# Nanobody mutations against a Myxococcales metallo-beta-lactamase domain-containing protein

Target, a metallo-beta-lactamase domain-containing protein from Myxococcales: MSGAKVKAPRKGFSEWTVVGEPSLDRVGHRLWLIKGYVPGMQLGRWMAVARREDGSLVIHNPVALPEAEMSCIDEWGPVGVIVVPNRFHRLDAAPFHQRYPKAKVVCPAGARAKVEEVVPVDLVYGELEADAVVSLRHVAGLDDSEGVMTVHDEDGTTLVLNDLLFNMEHGKGLAGLVFRVLGSTGGPRVTRLFKMLALKDKTALREALRSLADTEDLVRVVPGHGRIIDEDPAGTLRAVAERL

Starting nanobody, numbered sequentially: QVQLQESGGGLVAAGGSLRLSCAASGNTDGIITMGWYRQAPGKERELVASIFFDGGTIYADSVKGRFTISRDNAKNTVYLAMASLKPEDTAVYYCAAGTADDYYRILSFVDPFAYWGQGTQVTVSS

This is the structural model for those sequences.
Amino acid sequence: MSGAKVKAPRKGFSEWTVVGEPSLDRVGHRLWLIKGYVPGMQLGRWMAVARREDGSLVIHNPVALPEAEMSCIDEWGPVGVIVVPNRFHRLDAAPFHQRYPKAKVVCPAGARAKVEEVVPVDLVYGELEADAVVSLRHVAGLDDSEGVMTVHDEDGTTLVLNDLLFNMEHGKGLAGLVFRVLGSTGGPRVTRLFKMLALKDKTALREALRSLADTEDLVRVVPGHGRIIDEDPAGTLRAVAERL
Amino acid sequence: QVQLQESGGGLVAAGGSLRLSCAASGNTDGIITMGWYRQAPGKERELVASIFFDGGTIYADSVKGRFTISRDNAKNTVYLAMASLKPEDTAVYYCAAGTADDYYRILSFVDPFAYWGQGTQVTVSS
Repeated sequence: MSGAKVKAPRKGFSEWTVVGEPSLDRVGHRLWLIKGYVPGMQLGRWMAVARREDGSLVIHNPVALPEAEMSCIDEWGPVGVIVVPNRFHRLDAAPFHQRYPKAKVVCPAGARAKVEEVVPVDLVYGELEADAVVSLRHVAGLDDSEGVMTVHDEDGTTLVLNDLLFNMEHGKGLAGLVFRVLGSTGGPRVTRLFKMLALKDKTALREALRSLADTEDLVRVVPGHGRIIDEDPAGTLRAVAERL
Repeated sequence: QVQLQESGGGLVAAGGSLRLSCAASGNTDGIITMGWYRQAPGKERELVASIFFDGGTIYADSVKGRFTISRDNAKNTVYLAMASLKPEDTAVYYCAAGTADDYYRILSFVDPFAYWGQGTQVTVSS
């Protein structure tokens, strides 16, 4: 449910803008997930906040929250990294950069030009040193347009993806019809639109998805949009790879 | 930048047919969807039909079964074949295009079109 309608800006927000009623879920000791919304619609989006070994936070796909919830994040640890996970997910990048001016901004190499339209980029995936908890790497077959954030926690490992993977149900009305036409709904998938925009090597992507499915202690996959995959995440990734 | 040029409008008797054309030029490689909107005097602009990069289509309920949108990829041209025309179809018809720069707007189909043609008049006489 949304209160005021806010149209999605083409280059992201210039100021702190809370869209709809985002919710925070502390899914593990090292990982919090925030369900936010895309402006002007009911389409959800995920922010992931991961706490590294040194206590610093990595914010993947920033989503502006009300100050009370942001204070919870600030109390959890200093924000060291802001990840803008592709060229489209730039909505809150500038406000988060303003709020956390010492944090490094990181994006996939193929997204750099578009992300730099709104914030300076310090590093691309692969250049940020991983620790035992958090790593960022490109996913093969996409010309470095997207990647995966891996988070190791006490309850197992979470893979945080982006537009590479949707997990949405069919919706109603014109928007629902458009999503079906674009092949974006009906369960876990790589959408037809994503393939058009990003897929360069189908065989390489299929192998990458199977490799992600082999992740040790895999308990959760966070898609770009839709429901978290926490029931047979490895089997889900293999099925998505097979259907490419 | 994308430029759109409509053609094919005119006056037609009720029950008749017309075919509108929209030629796209400029940077057309990033076009995800093209569509037709119409605006009758005193009314808001409304979607008529849209076609997506992979051939998928949507139609307004008021035109289903009578109008067909199609695409000629070789010519970067989209057509609207209009049959069984009614006086209620009288409007200025606008071609529109949405590109990868409007990703979220297209994904949600909320204000998805950044590029618009100048419009062509269709008048259906009773």

All structures and binding outcomes here are computed predictions, and none has been measured.

## F52L

With F52L in CDR2, the binder is expected to bind far less tightly. F52 rests on the target's helical V178, V181 and L182, whereas leucine keeps only L182 and picks up M196. The binder's I32 and F53 also lose target L193, suggesting that the broad ring helps position its neighbors. The starting design remains the parent.

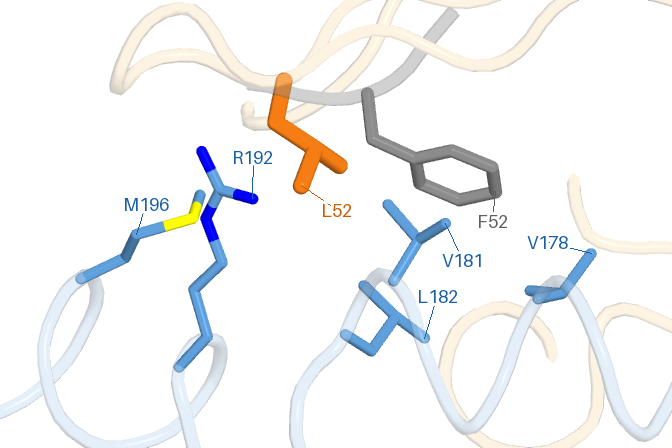
F52L with target V178, V181, L182, R192 and M196; the old side chain is gray, the new one orange and the target's residues blue. Only one of the repeated predictions is pictured each time, with dashes for its possible hydrogen bonds; some don't hold up in repeat predictions, and the text doesn't count them.

## F53R and Y103F

Incorporating F53R and Y103F is predicted to reduce affinity. In CDR2, arginine trades packing on target L182, R192, L193 and M196 for a hydrogen bond to the M196 backbone. In CDR3, F103 keeps the tyrosine's packing and adds target F166, but has no hydroxyl to hydrogen-bond with target D163. Either loss could be responsible, and neither mutation is kept.

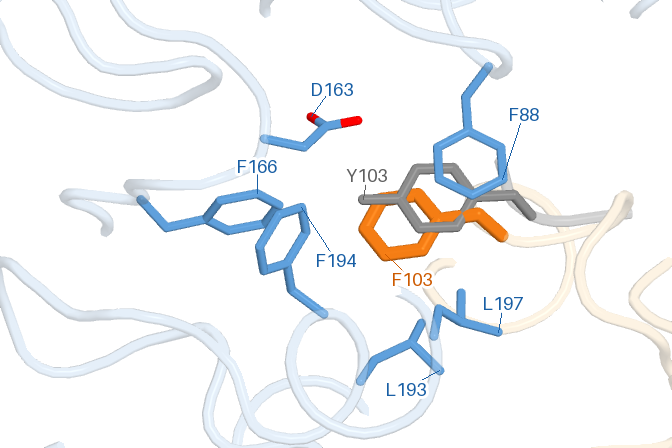
Y103F with target F88, D163, F166, L193, F194 and L197.

## G56L, A100D, Y104F and Y115W

With G56L, A100D, Y104F and Y115W in place, modelled binding is stronger than for the parent. In CDR2, L56 covers target V181 and R192, where glycine only grazed V181. In CDR3, D100 forms a salt bridge with target R87 and lies against F88, both of which alanine scarcely reached.

F104 gives up a hydrogen bond to target H89 but adds M41 and F88 to its packing on V38, H89 and L91. W115 meets target R10, where tyrosine had no lasting contact. The gain cannot be assigned to any one mutation, and all four enter the new parent.

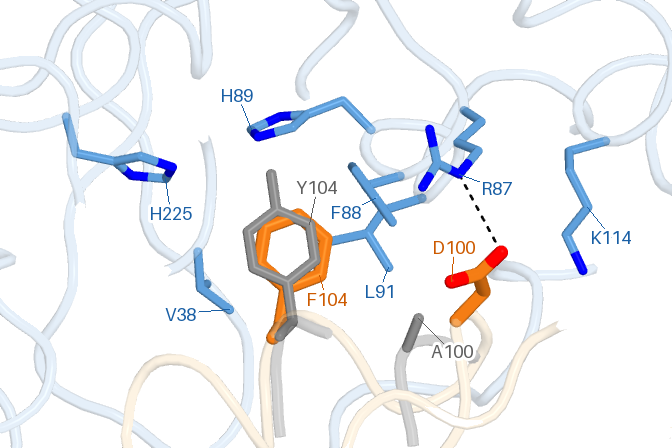
Y104F and A100D with target V38, R87, F88, H89, L91, K114 and H225.

## S108G

With S108G in CDR3, the target is predicted to be engaged better than by the parent. Serine sits against target M41, while glycine only brushes M41, V178 and F179, and the binder's F104 loses M41 too. These contacts do not explain the gain; glycine may let the loop adopt a more comfortable backbone shape. This mutant becomes the parent.

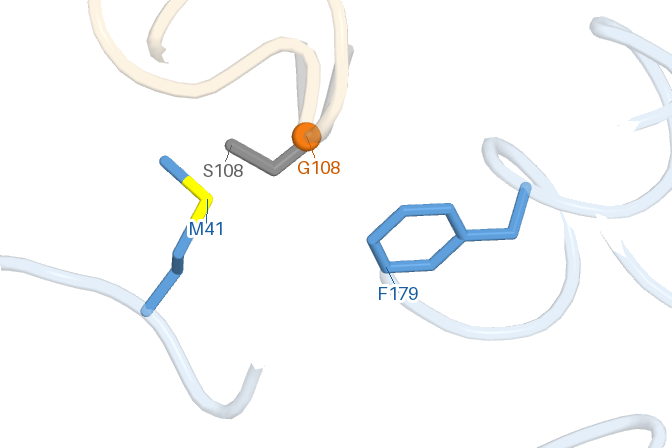
S108G with target M41 and F179.

## L56M and L107F

Compared with the parent, the binder carrying L56M and L107F shows a large loss of predicted affinity. M56 meets the same target residues as leucine: V181, L182 and R192. In CDR3, F107 keeps target L193 but leaves L43 and F166 for M41, F179 and L182. The binder's F104 loses target F88, and its R105 loses K7. The bulkier ring may displace CDR3, though methionine could also contribute. Both are dropped.

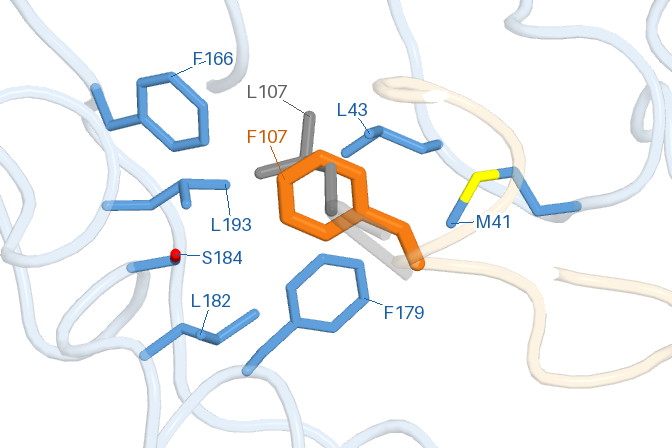
L107F with target M41, L43, F166, F179, L182, S184 and L193.

## L56R, Y103R, L107P and G108S

Swapped into the parent, L56R, Y103R, L107P and G108S severely impair predicted binding. The mutant has no reliable pose, so only the old contacts offer clues. Arginines replace a leucine beside the target's positive R192 and a tyrosine lying among target F88, L193 and L197. Proline constrains the backbone where L107 meets target L43, F166 and L193, and serine undoes the favorable glycine. The parent stays.

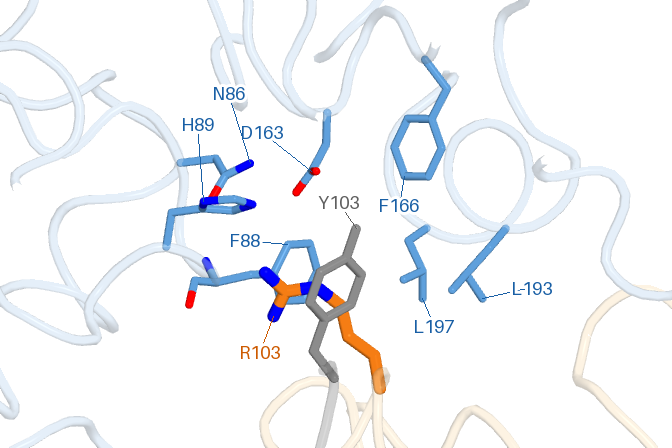
Y103R laid onto the parent's pose, with target N86, F88, H89, D163, F166, L193 and L197.

## D54W, I106V, G108R and D111A

With D54W, I106V, G108R and D111A, the binder is expected to bind much less tightly, and its placement is uncertain. The mutations remove two salt bridges, from D54 to target R192 and from D111 to target K7. They also put a large, charged residue at 108, near a hydrophobic target patch, and shorten I106, which has little contact. Lost charge pairing is one plausible cause among several. None is retained.

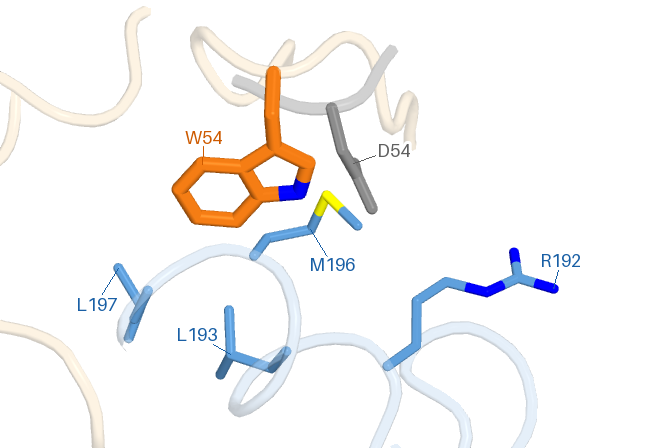
D54W with target R192, L193, M196 and L197.

## D100L and L107V

Incorporating D100L and L107V is predicted to reduce affinity sharply, leaving no dependable model of the complex. Leucine cannot reproduce the salt bridge from D100 to target R87. Valine is shorter than L107 and may fall short of target L43, F166 and L193. Their effects cannot be separated, and the parent is unchanged.

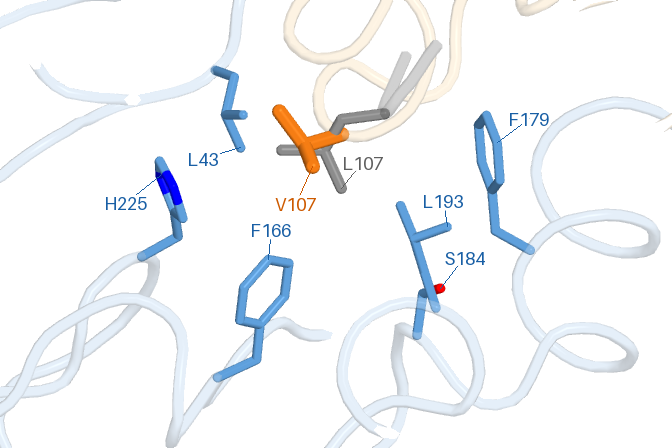
L107V with target L43, F166, F179, S184, L193 and H225.

## L56Y and G108M

With L56Y and G108M in place, computed binding is weaker than for the parent. Y56 keeps target V181 and R192 but loses L182. M108 reaches target M41, L43 and F179, making more contact than glycine does. That extra packing does not rescue the pair, perhaps because it costs loop freedom or because tyrosine fits poorly. Neither is carried forward.

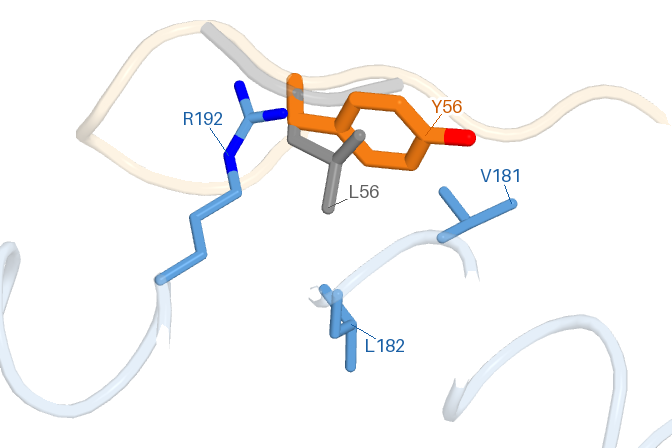
L56Y with target V181, L182 and R192.

## F52T, I106L, L107G and D111Y

With F52T, I106L, L107G and D111Y, the target is predicted to be engaged far worse than by the parent, and no trustworthy pose emerges. Threonine removes the ring lying on target L182, L193 and M196, glycine removes the hydrophobic side chain at 107, and tyrosine removes the charge paired with target K7. I106L is more conservative. The combined losses probably outweigh anything gained, and the mutant is set aside.

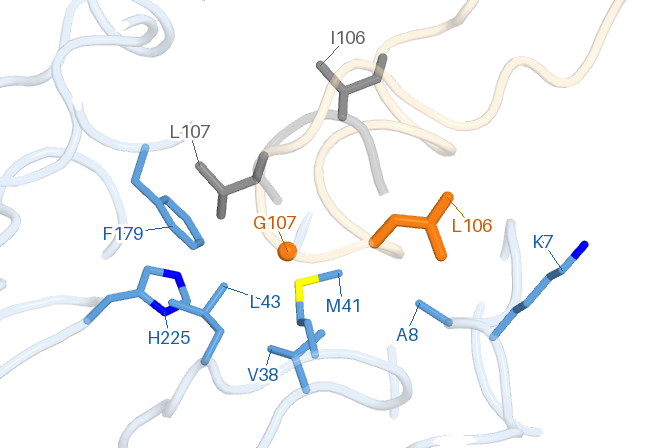
L107G and I106L laid onto the parent's pose, with target K7, A8, V38, M41, L43, F179 and H225.

## I32K

Compared with the parent, the binder carrying I32K shows a steep loss of predicted affinity and cannot be placed with confidence. In the parent, this CDR1 isoleucine lies against target L197. Lysine would bring a charge to that hydrophobic helix face, probably at a cost in lost hydration, and might also disturb the binder's own loops. I32 stays.

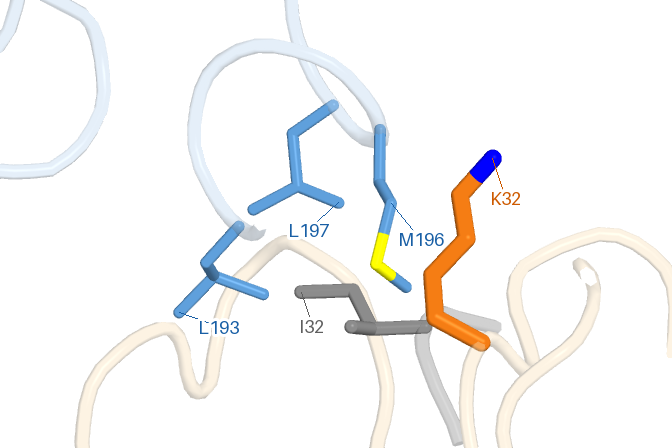
I32K with target L193, M196 and L197.

## F53K and W115Y

Swapped into the parent, F53K and W115Y boost predicted binding. F53 by now contacts only target M196, and lysine keeps that contact, presumably through its carbon chain. The restored Y115 is only marginally in touch with target R10, but the binder's T99 gains a hydrogen bond to R10, and its L107 adds target F179. The benefit may come from these indirect adjustments. Both mutations enter the new parent.

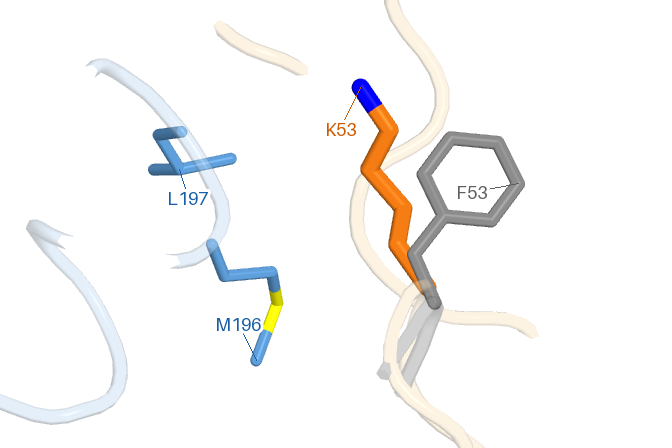
F53K with target M196 and L197.

## L56I and D100A

With L56I and D100A, the binder is expected to bind less tightly. I56 preserves leucine's contacts with target V181 and R192. A100 loses the salt bridge to target R87 and most contact with F88, while the binder's D101 loses its salt bridge to target K11. Weaker charge pairing is the likelier explanation, though isoleucine is not tested alone. The parent stands.

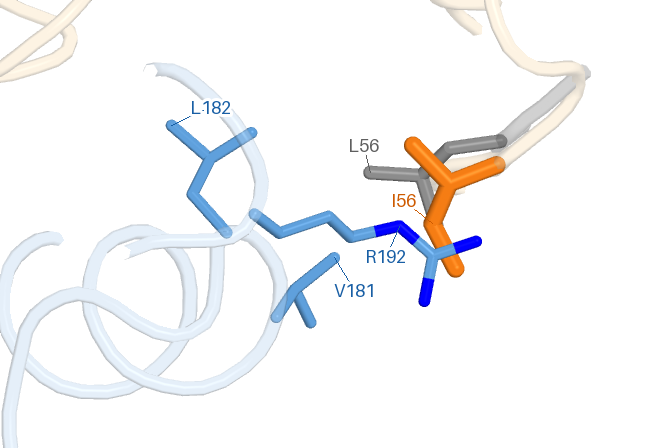
L56I with target V181, L182 and R192.

## D100A and F104L

Incorporating D100A and F104L is predicted to lower affinity. The salt bridges to target R87 and K11 again disappear. L104 holds target V38 and L91 but loses F88 and H89, which the flat ring reaches. This second decline with D100A supports a role for the aspartate without isolating it. Both mutations are discarded.

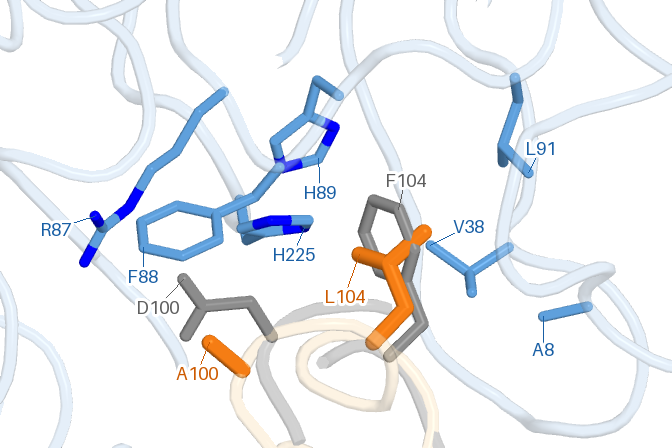
F104L and D100A with target A8, V38, R87, F88, H89, L91 and H225.

## L56R and D102G

With L56R and D102G in place, modelled binding is far weaker than for the parent. R56 loses target V181 and brings a positive charge close to target R192. In CDR3, G102 gives up the salt bridge to target R10. The pose shifts, and the binder also loses its D54 salt bridge to R192 and its T99 hydrogen bond to R10. Repulsion and lost pairing may both contribute. The parent is retained.

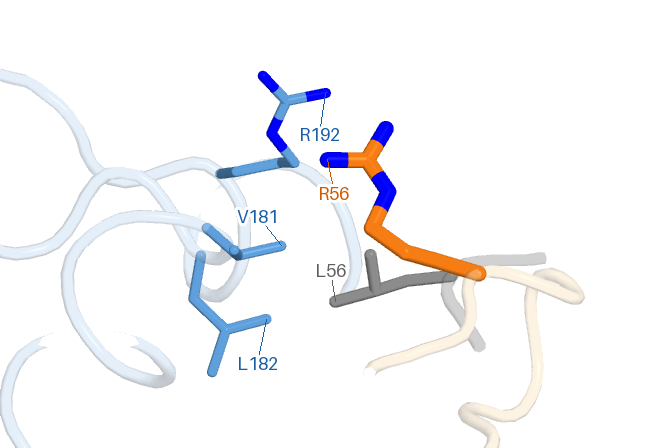
L56R with target V181, L182 and R192.

## The final design

The best design is the parent produced by F53K and W115Y. It differs from the start by F53K, G56L, A100D, Y104F and S108G, and is predicted to bind far better, with a confidently modelled interface.

Final sequence: QVQLQESGGGLVAAGGSLRLSCAASGNTDGIITMGWYRQAPGKERELVASIFKDGLTIYADSVKGRFTISRDNAKNTVYLAMASLKPEDTAVYYCAAGTDDDYFRILGFVDPFAYWGQGTQVTVSS

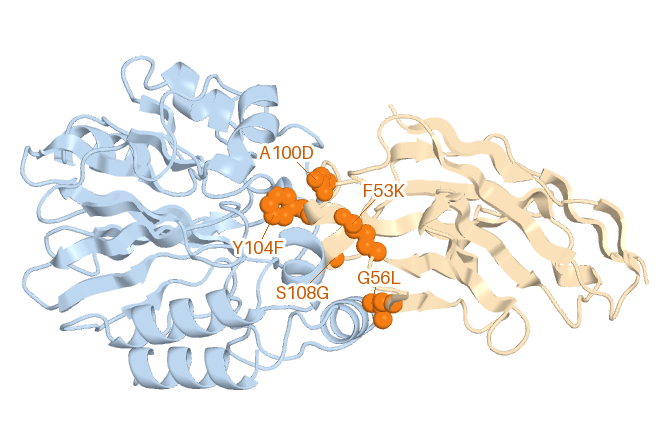
The final complex, with the target pale blue, the binder pale orange and side chains that differ from the start as orange spheres.

## What the target wants

The predictions favor hydrophobic cover on the target's helices: binder I32 on L197, F52 on L182 and M196, and L56 on V181 and R192. The evidence is most direct for I32 and F52, where single substitutions cause large predicted losses. Position 53 can accommodate lysine.

In CDR3, they favor aromatic rings around target F88, with binder Y103 hydrogen-bonding to D163 and F104 also covering V38, H89 and L91. Leucine at binder position 107 appears to suit target L43, F166, F179 and L193, since every mutant replacing it fares much worse, though always alongside other mutations. Glycine is preferred at 108 despite its slight contact.

They also favor acidic residues facing the target's basic ones: binder D54 with R192, D100 with R87, D101 with R10, K11, R90 and K114, D102 with R10, and D111 with K7. Support for these pairs comes from modelled contacts and combined mutations.

The predictions argue against removing those acids, placing a positive charge at binder position 32 or 56, shrinking the rings at 52 or 104, resizing L107, or adding bulk at 108.